A binder for this site on an acetyltransferase from Actinomycetes has a mixed chemical problem to solve. The target's strands present aromatic and aliphatic side chains interspersed with charged ones, and the adjoining loops add more acidic groups. Covering the greasy surface means also finding partners for the polar groups that lose their water.

Target sequence: MSIPERTAENGYEGRRFTSGDVPAGVESPTATYRQDGDLLWGEFAGGHARRGALTGVCAPDGTLDFAYCMVLDTGEIVSGRCHSTPETLADGRVRLHEEWERYGEHAATGVSLLEELPTATATATTATENEHEHEDEDRT

Starting nanobody: QLQLVESGGGLVQAGGSMRLSCAASGSFSINNMGWHRQAPGKQRELVAAIFGDRTKYDDSVKGRFTISRDNTKNTVYLQMNSLKVEDTAVYYCARPQSWMDTDDYWGQGTQVTVSS

The two are predicted to dock like this:
């Protein structure tokens, strides 16, 4: 009997995430996650992040542990780590419950929620107006 | 623009209780909110957070402090029981910082002083 080939589900591959609870009119970062088996990586930008990257691991239950780094609009370089716990929403999108730690001189810990963005195809199919991107009344 | 206004601080005897309130502007969601504190000579630290349907507490306050929110009033609370002198600090209401973003959303802080 041959040893079973490990075929990891790539449940995060190509999925895009942004911060929940973003005030209207404020651009928030968008991350694109890539996955190959238990390896997770990705890139992000937007909001105050000019450019960012992450790399880490995905456990069988979908939890993530990764390191990240970014350069802010101010030129400041920030790095840290994050632990993410997935929740599958009713429409099949993923919400990530995140506990993070920032390293360095301005060390801090915090929590956040990320939510998956609709796919471009799903966005075009479901609305002539993208309600998520058209929330100008909630921001000033 | 987000505005966070803390209230409820003051002087309290050790063993006592106090509730802090943080009112957010009506255009601001309170799904992701936290309380931080900064004692003299120490770094600001996360005390309690509520994010979606989950909460997180610093180990030093577990069982004594409870974070909650009232969406109808757009207000987050920190109930502090069994207070200790070590809990003396300025307490700040904050939008928990996303790891992808900067921390632009802090209140002005409210002093909590616990006397023995």
């Amino acid at each position: 009997m041959s040893i079973p080939e490990r075929t990891a589900e790539n449940g995060y591959e190509g999925r895009r995430f942004t911060s929940g609870d973003v005030p209207a009119g404020v651009e928030s970062p968008t991350a694109t996650y890539r996955q190959d088996g238990d390896l997770l990586w990705g890139e992000f930008a937007g909001g105050h992040a000019r450019r960012g990257a992450l790399t880490g691991v995905c456990a069988p239950d979908g939890t993530l542990d990764f390191a990240y780094c970014m350069v802010l609009d101010t030129g400041e370089i920030v790095s840290g780590r994050c632990h993410s716990t997935p929740e599958t929403l009713a429409d099949g999108r993923v919400r990530l419950h995140e506990e993070w730690e920032r390293y360095g001189e301005h060390a801090a810990t915090g929590v956040s929620l990320l939510e998956e963005l609709p796919t471009a195809t799903a966005t075009a199919t479901t609305a002539t107006e993208n309600e998520h991107e058209h929330e100008d009344e909630d921001r000033t | 623009q987000l505005q966070l206004v803390e209230s409820g601080g003051g002087l309290v005897q050790a063993g006592g209780s106090m509730r802090l309130s943080c009112a957010a502007s009506g255009s601001f969601s309170i799904n992701n909110m936290g309380w931080h504190r900064q004692a003299p000579g120490k770094q600001r630290e996360l005390v309690a957070a509520i994010f979606g349907d989950r909460t997180k507490y610093d180990d030093s306050v577990k069982g004594r402090f409870t974070i909650s929110r009232d969406n109808t009033k757009n207000t987050v609370y920190l109930q502090m029981n069994s207070l200790k002198v070590e809990d003396t600090a300025v307490y700040y209401c904050a939008r928990p910082q996303s790891w992808m973003d900067t921390d632009d959303y802090w209140g002005q802080g409210t002093q909590v002083t616990v006397s023995s």

The structures, like every gain, loss and neutral effect described here, are computational estimates rather than measurements. Numbering runs sequentially along each chain, without an antibody scheme. All changes are in the binder, and each mutant is built on and compared with the best so far, which I call the working design.

Start with F51R/G52R/T102Q. In CDR2, F51 lies against target H97, E99, V111 and L113, and G52 grazes L113, while T102 in CDR3 grazes target L72. Given these changes, the model expects greatly diminished binding. It cannot place the mutant reliably, so there are no new contacts to interpret. Two adjacent arginines may be a poor fit for a partly hydrophobic strand surface.

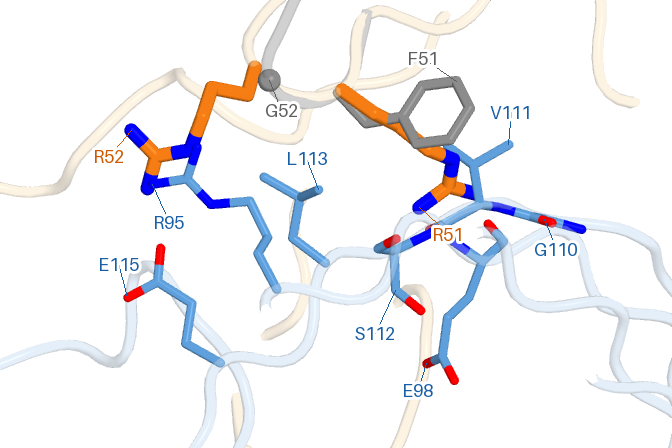
F51R/G52R laid onto the earlier pose near target V111 and L113, with old side chains gray, new ones orange and target residues blue. The close-ups each come from a single predicted structure, whose polar contacts are dashed; only those that persist from model to model count as bonds in the text.

A49H/R95T changes an alanine touching target V111 and a CDR3 arginine that hydrogen-bonds to the backbone of target D21. The computed verdict is strongly detrimental. H49 still reaches V111, but T95 has no lasting contact, and binder N31 loses its backbone bond to D21. Threonine is probably too short to hold that acidic loop, though the histidine may share the blame.

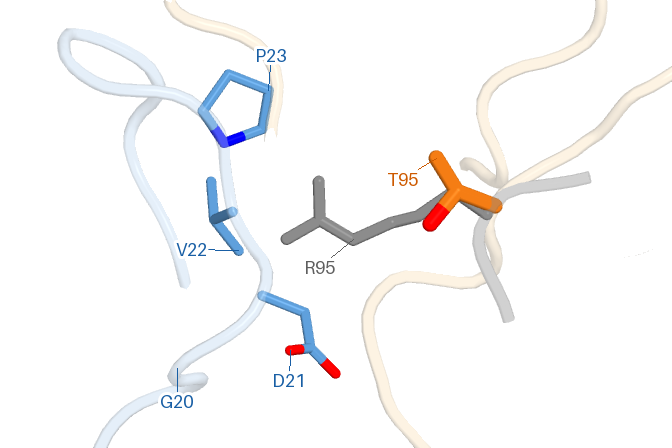
R95T beside the target loop from G20 to P23.

Q97V/M100V alters two CDR3 residues: Q97 hydrogen-bonds to target W100 and R102, and M100 rests against target P29, F44 and L114. With this pair included, the binder is predicted to underperform the working design. V97 loses those bonds and V100 no longer reaches L114, suggesting that short, branched side chains leave this region underfilled.

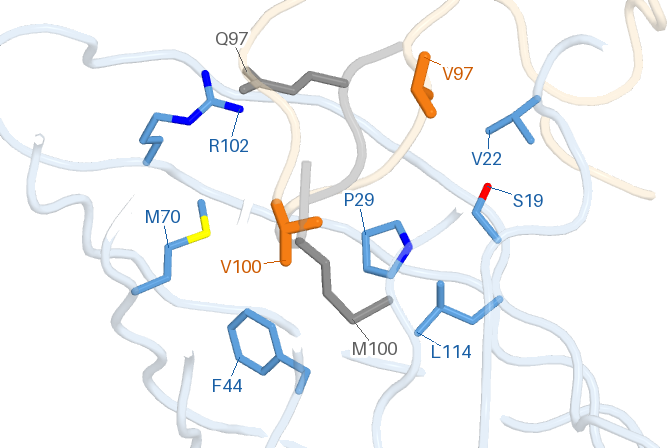
Q97V/M100V with target S19, P29, F44 and L114.

In N32Y/K56D, the outgoing asparagine contacts target D21 and L113, and the lysine touches target V111 and forms a salt bridge with E99. For this mutant, predicted binding deteriorates sharply. Y32 finds target G20, D21 and L113, but D56 makes no steady contact. Replacing the positive partner of E99 with another acid is a likely cost.

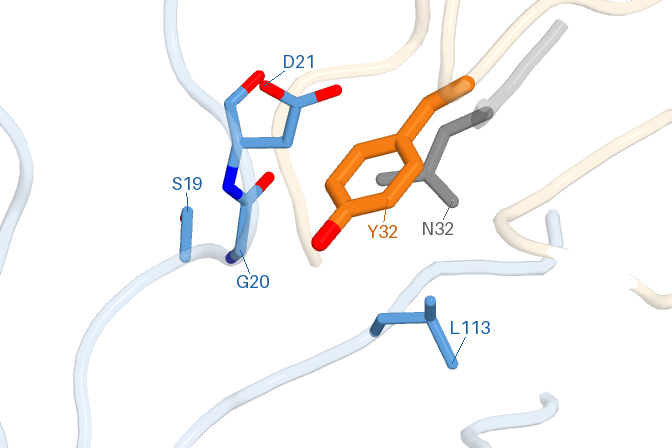
N32Y near target G20, D21 and L113.

R54F/Q97G/M100F changes R54, which leans on target H97, along with the glutamine bonded to target W100 and R102 and the methionine beside target F44. The model expects essentially unaltered binding. F54 keeps the H97 contact, G97 hardly touches the target, and F100 adds target T18 and A31 to the methionine's partners. Gains from the ring may offset losses elsewhere. These changes are not kept.

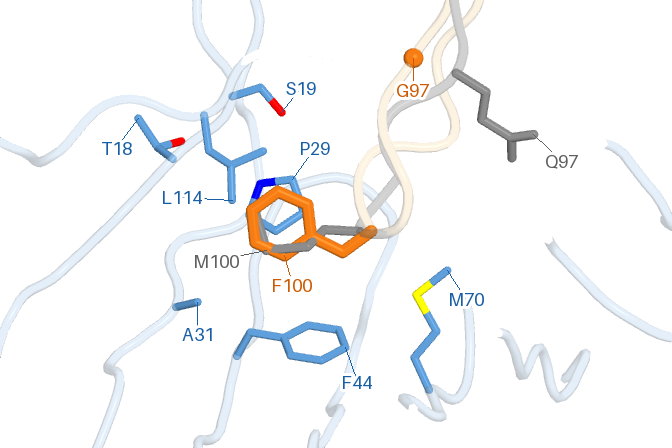
Q97G/M100F with target T18, P29, A31 and F44.

G52I/Q97D replaces the glycine near target L113 and, again, the glutamine that bonds to target W100 and R102. The modelled verdict is strongly detrimental. I52 gains no stable contact, and D97 bonds to target S19 instead. Binder A49 and F51 also lose contacts, so CDR2 may have trouble accommodating a side chain at 52.

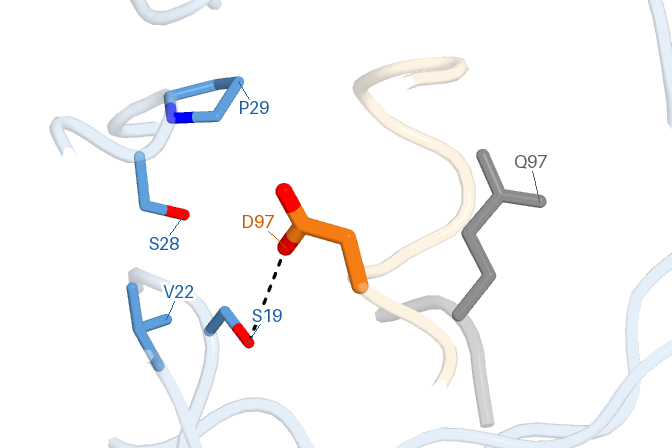
Q97D near target S19 and S28, with the old binder laid onto the new pose.

Q97Y/M100Y puts tyrosines where glutamine meets target W100 and R102 and methionine meets target P29, F44 and L114. With both present, the binder is expected to trail the working design. Y97 holds on to W100 but loses the R102 bond, while Y100 keeps its packing and bonds to the target backbone at S19 and P29. Bonds to target D21 and H48 disappear elsewhere, and this mixed exchange gives no clear explanation.

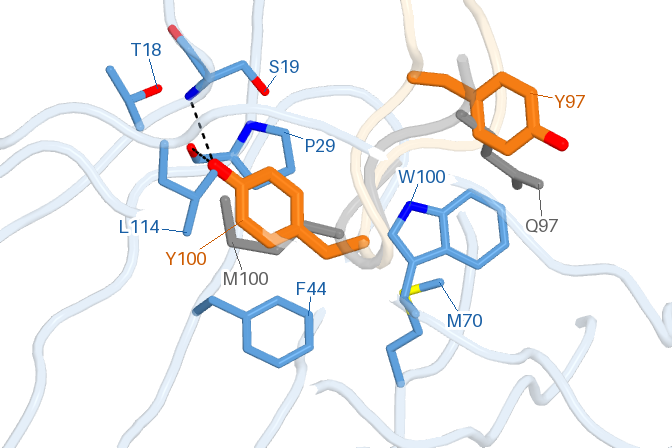
Q97Y/M100Y among target S19, P29, F44 and W100.

P96A/D101K/D104Y also lies within CDR3. P96 touches target V111, D101 hydrogen-bonds to target H48, and D104 has no regular partner. Predicted binding improves, and this becomes the working design. A96 and Y104 both settle against target W100, while K101 lies along target P29 and makes a backbone hydrogen bond with R102. Covering the target tryptophan plausibly helps, as may removing two negative charges near an acidic surface.

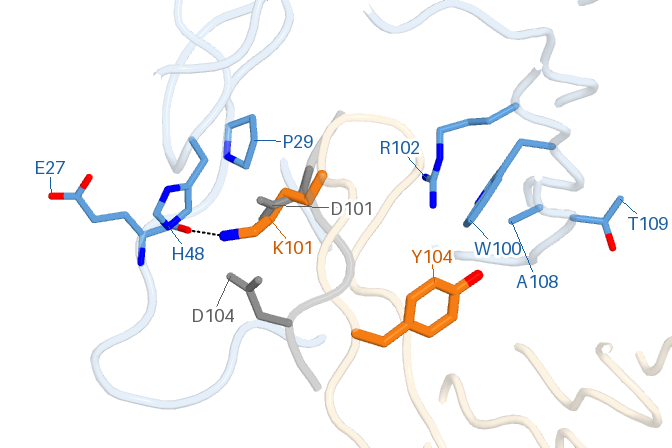
D101K/D104Y with target E27, P29, W100 and R102.

D53N/K101Y changes an aspartate that only brushes target H97, plus the new lysine at target P29 and R102. Here the model expects much weaker binding. N53 stays peripheral and Y101 keeps the lysine's contacts, but binder F28, A96 and Q97 each lose an interaction. The local contacts do not explain so large a drop, though a bulky ring at 101 might disturb the loop.

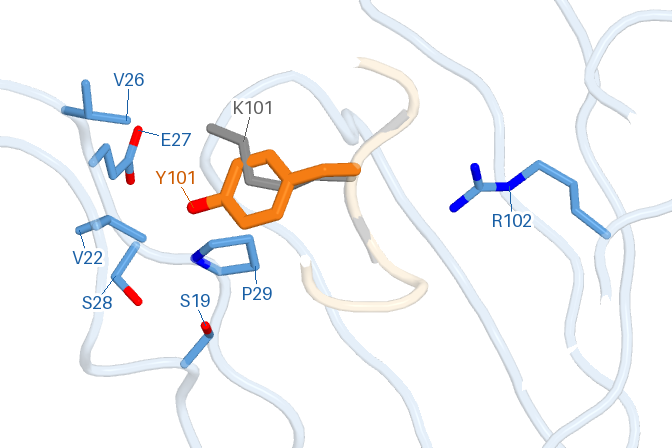
K101Y near target E27, P29 and R102.

F28Y/T102L changes a CDR1 ring resting on target P23 and a threonine that now touches target V78, R102 and H106. The computed verdict is beneficial, and both changes carry forward. Y28 keeps P23, while L102 retains the threonine's partners and adds target L72. Leucine seems a better match for this aliphatic patch, although its effect cannot be separated from the tyrosine's.

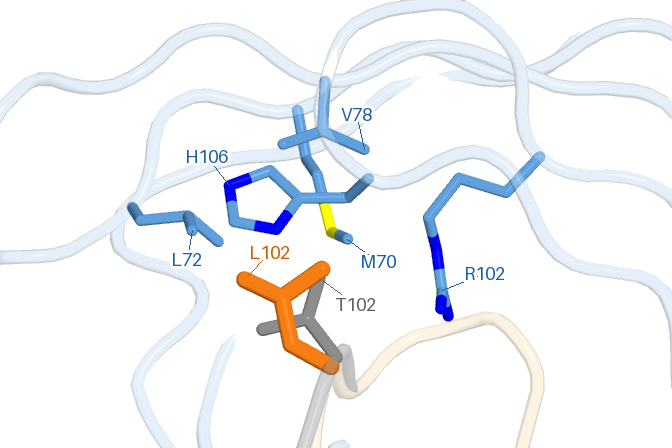
T102L with target L72, V78, R102 and H106.

In N32V/M100F, the asparagine currently sits against target S112 and L113, and the methionine against target P29, F44 and L114. With this pair, the binder is predicted to outbind the working design, and takes its place. V32 contacts target D21, V111 and L113, and F100 extends the methionine's packing to target T18. Better hydrophobic coverage is the likely reason. M100F also appeared in a neutral mutant, so the accompanying changes seem to matter.

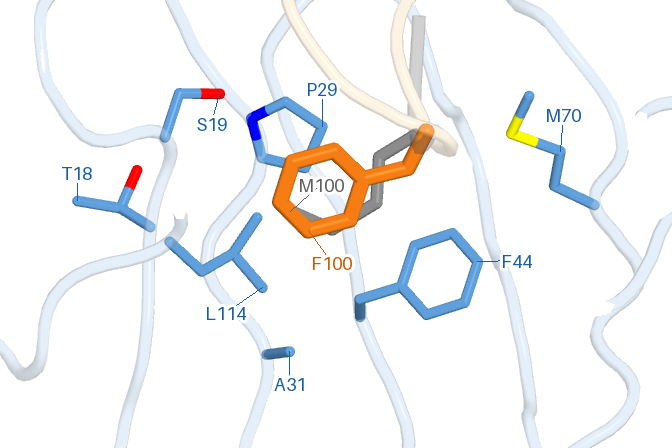
M100F among target T18, P29, F44 and L114.

V32N/F51M/L102E reverts the valine at target D21, V111 and L113, removes the ring spanning target H97, E99, V111 and L113, and replaces the leucine at target L72 and V78. Modelled binding deteriorates greatly. The pose shifts, with N32 bonding to D21 and M51 losing H97 and E99. E102 forms a salt bridge with target R102, but the new polar contacts apparently cannot repay the lost packing.

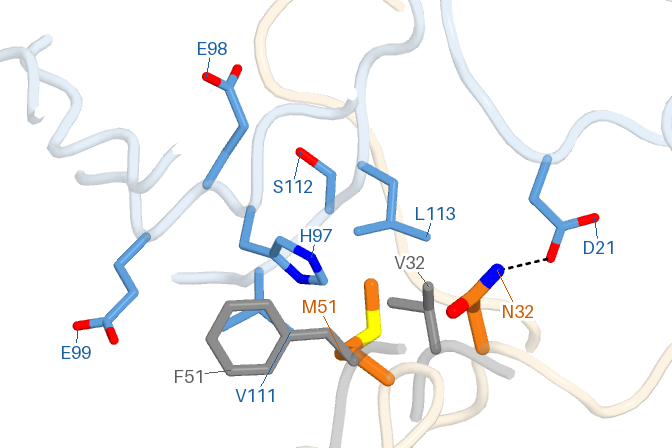
V32N/F51M with target D21, H97, V111 and L113.

F51R/G52E replaces that same ring, whose residue also makes a backbone bond with target H97, and the glycine skimming target H97 and L113. The model expects greatly diminished binding. R51 retains only target V111, and E52 touches the target's R95 and L113 without forming a salt bridge. The broad face of phenylalanine probably suits these strands better than a flexible, charged chain.

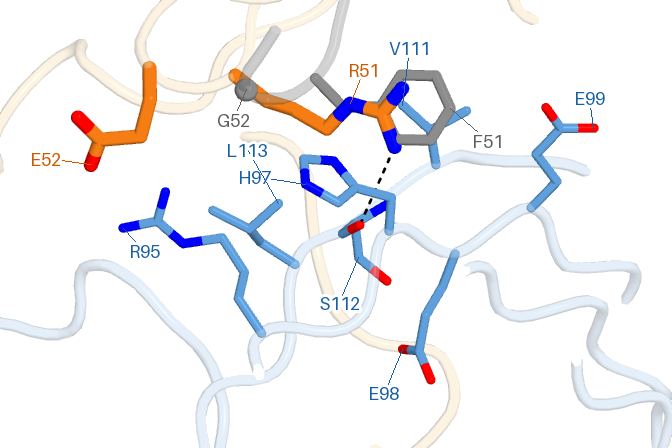
F51R/G52E beside target R95, H97, V111 and L113.

Consider R95K/K101P. Binder R95 now holds target D21 by both a salt bridge and a bond to its backbone, while K101 bonds to target E27 and R102 and touches P29 and G47. The predicted verdict is detrimental. In a shifted pose, K95 keeps only the salt bridge. P101 retains the R102 bond and meets target W100, but loses the rest. Charge alone may be insufficient at 95, and proline lacks lysine's reach toward the E27 backbone.

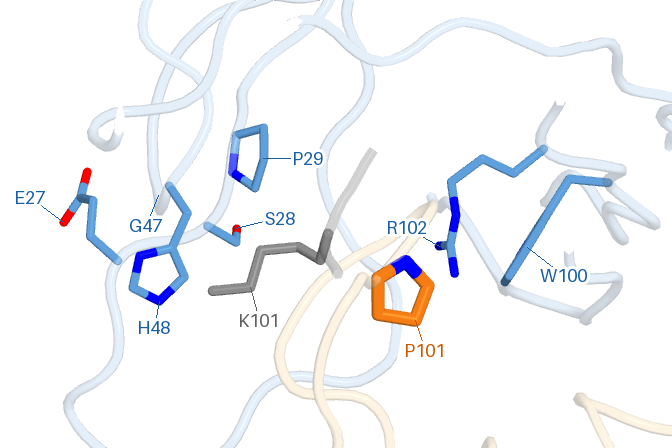
K101P with target E27, P29, W100 and R102.

K56Y/W99L changes the lysine paired with target E99 and a tryptophan surrounded by target F44, L54, F66, Y68, C82, W100 and L114, with a hydrogen bond to E98. Carrying these changes, the binder is expected to fall far below the working design. Y56 merely brushes target V111, and L99 reaches only target P29 and L114. Vacating the aromatic pocket is probably a major cost, on top of the lost salt bridge.

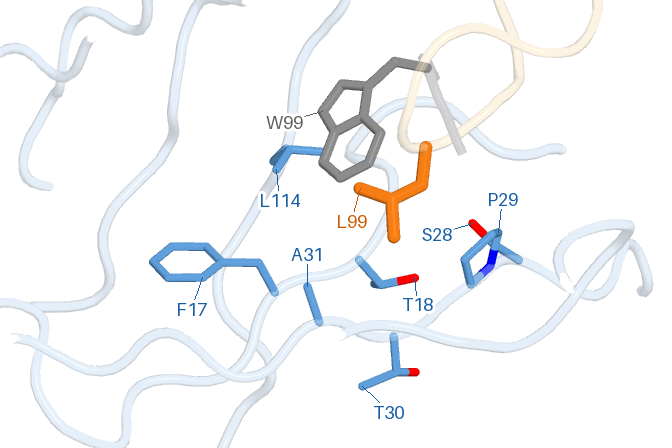
W99L near target P29 and L114, with the old binder laid onto the new pose.

R95V/F100Q/K101H replaces the arginine on target D21, the ring against target T18, P29, F44 and L114, and the lysine reaching target E27. For this mutant, computed binding deteriorates severely. No trustworthy pose emerges, so I can only infer that giving up polar anchors and hydrophobic packing together is too costly.

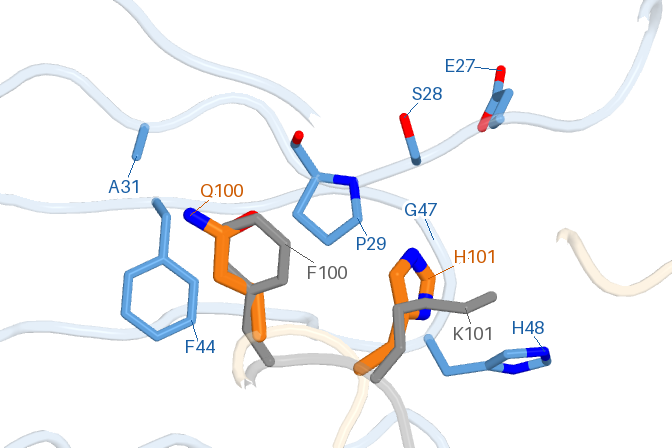
F100Q/K101H with target E27, P29 and F44.

F51M/S98Y/W99R changes the CDR2 ring on the target strands, a serine bonded to target S19 and R102, and the pocket tryptophan. The model expects far weaker binding. M51 keeps only target V111, and Y98 trades the serine's bonds for contact with target S19 and V22. R99 does enter the pocket and pairs with target E98, but misses F44, L54 and L114. That salt bridge probably cannot pay for burying a charge among aromatic rings.

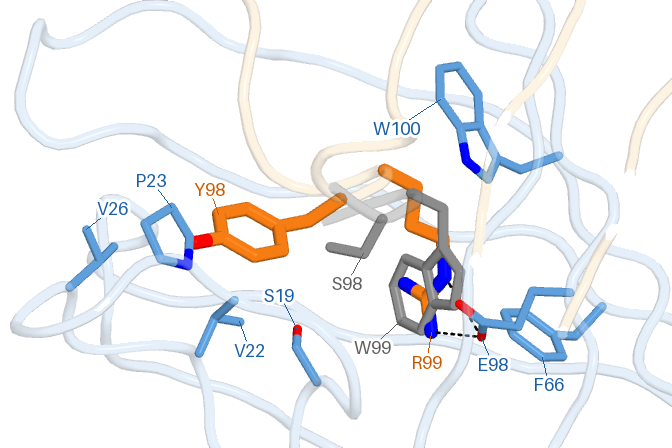
S98Y/W99R with target S19, F66, E98 and W100.

The best design overall is therefore F28Y/N32V/P96A/M100F/D101K/T102L/D104Y, which is predicted to bind far better than the starting nanobody.

Its sequence: QLQLVESGGGLVQAGGSMRLSCAASGSYSINVMGWHRQAPGKQRELVAAIFGDRTKYDDSVKGRFTISRDNTKNTVYLQMNSLKVEDTAVYYCARAQSWFKLDYYWGQGTQVTVSS

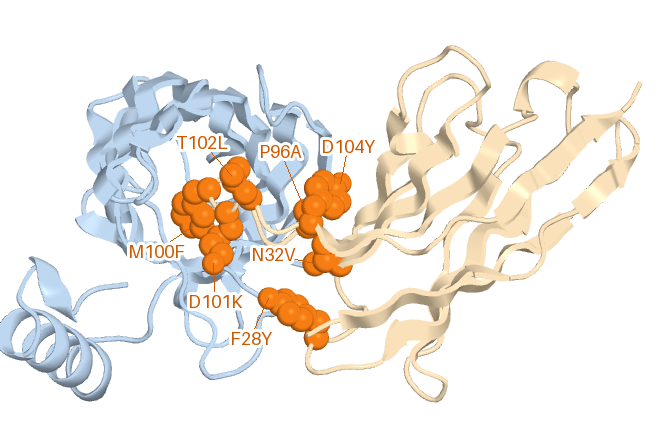
The whole final complex, with the target pale blue, the binder pale orange and side chains that differ from the start as orange spheres.

For this target, the predictions favor an interface centered on CDR3, with binder W99 filling the aromatic pocket and hydrogen-bonding to target E98. Around it they favor more nonpolar coverage: F100 against target P29, F44 and L114, L102 against target L72 and V78, and a small A96 with an aromatic Y104 on target W100. On the neighboring strand surface, binder F51 and V32 cover target V111 and L113, while an aromatic residue at 28 rests on target P23.

At the polar edges, the favored side chains are long and positive. Binder R95 pairs with target D21, K56 pairs with target E99, and K101 reaches the backbone of target E27. The small binder S98 supplies a hydrogen bond to target S19.

The predictions argue against replacing binder W99 or F51, adding bulk at G52, or giving up those positive residues. They also disfavor trading hydrophobic packing for a new salt bridge at binder position 99 or 102. Every mutant combines several changes, so these preferences are inferences from combinations, and are firmest where different mutants point the same way.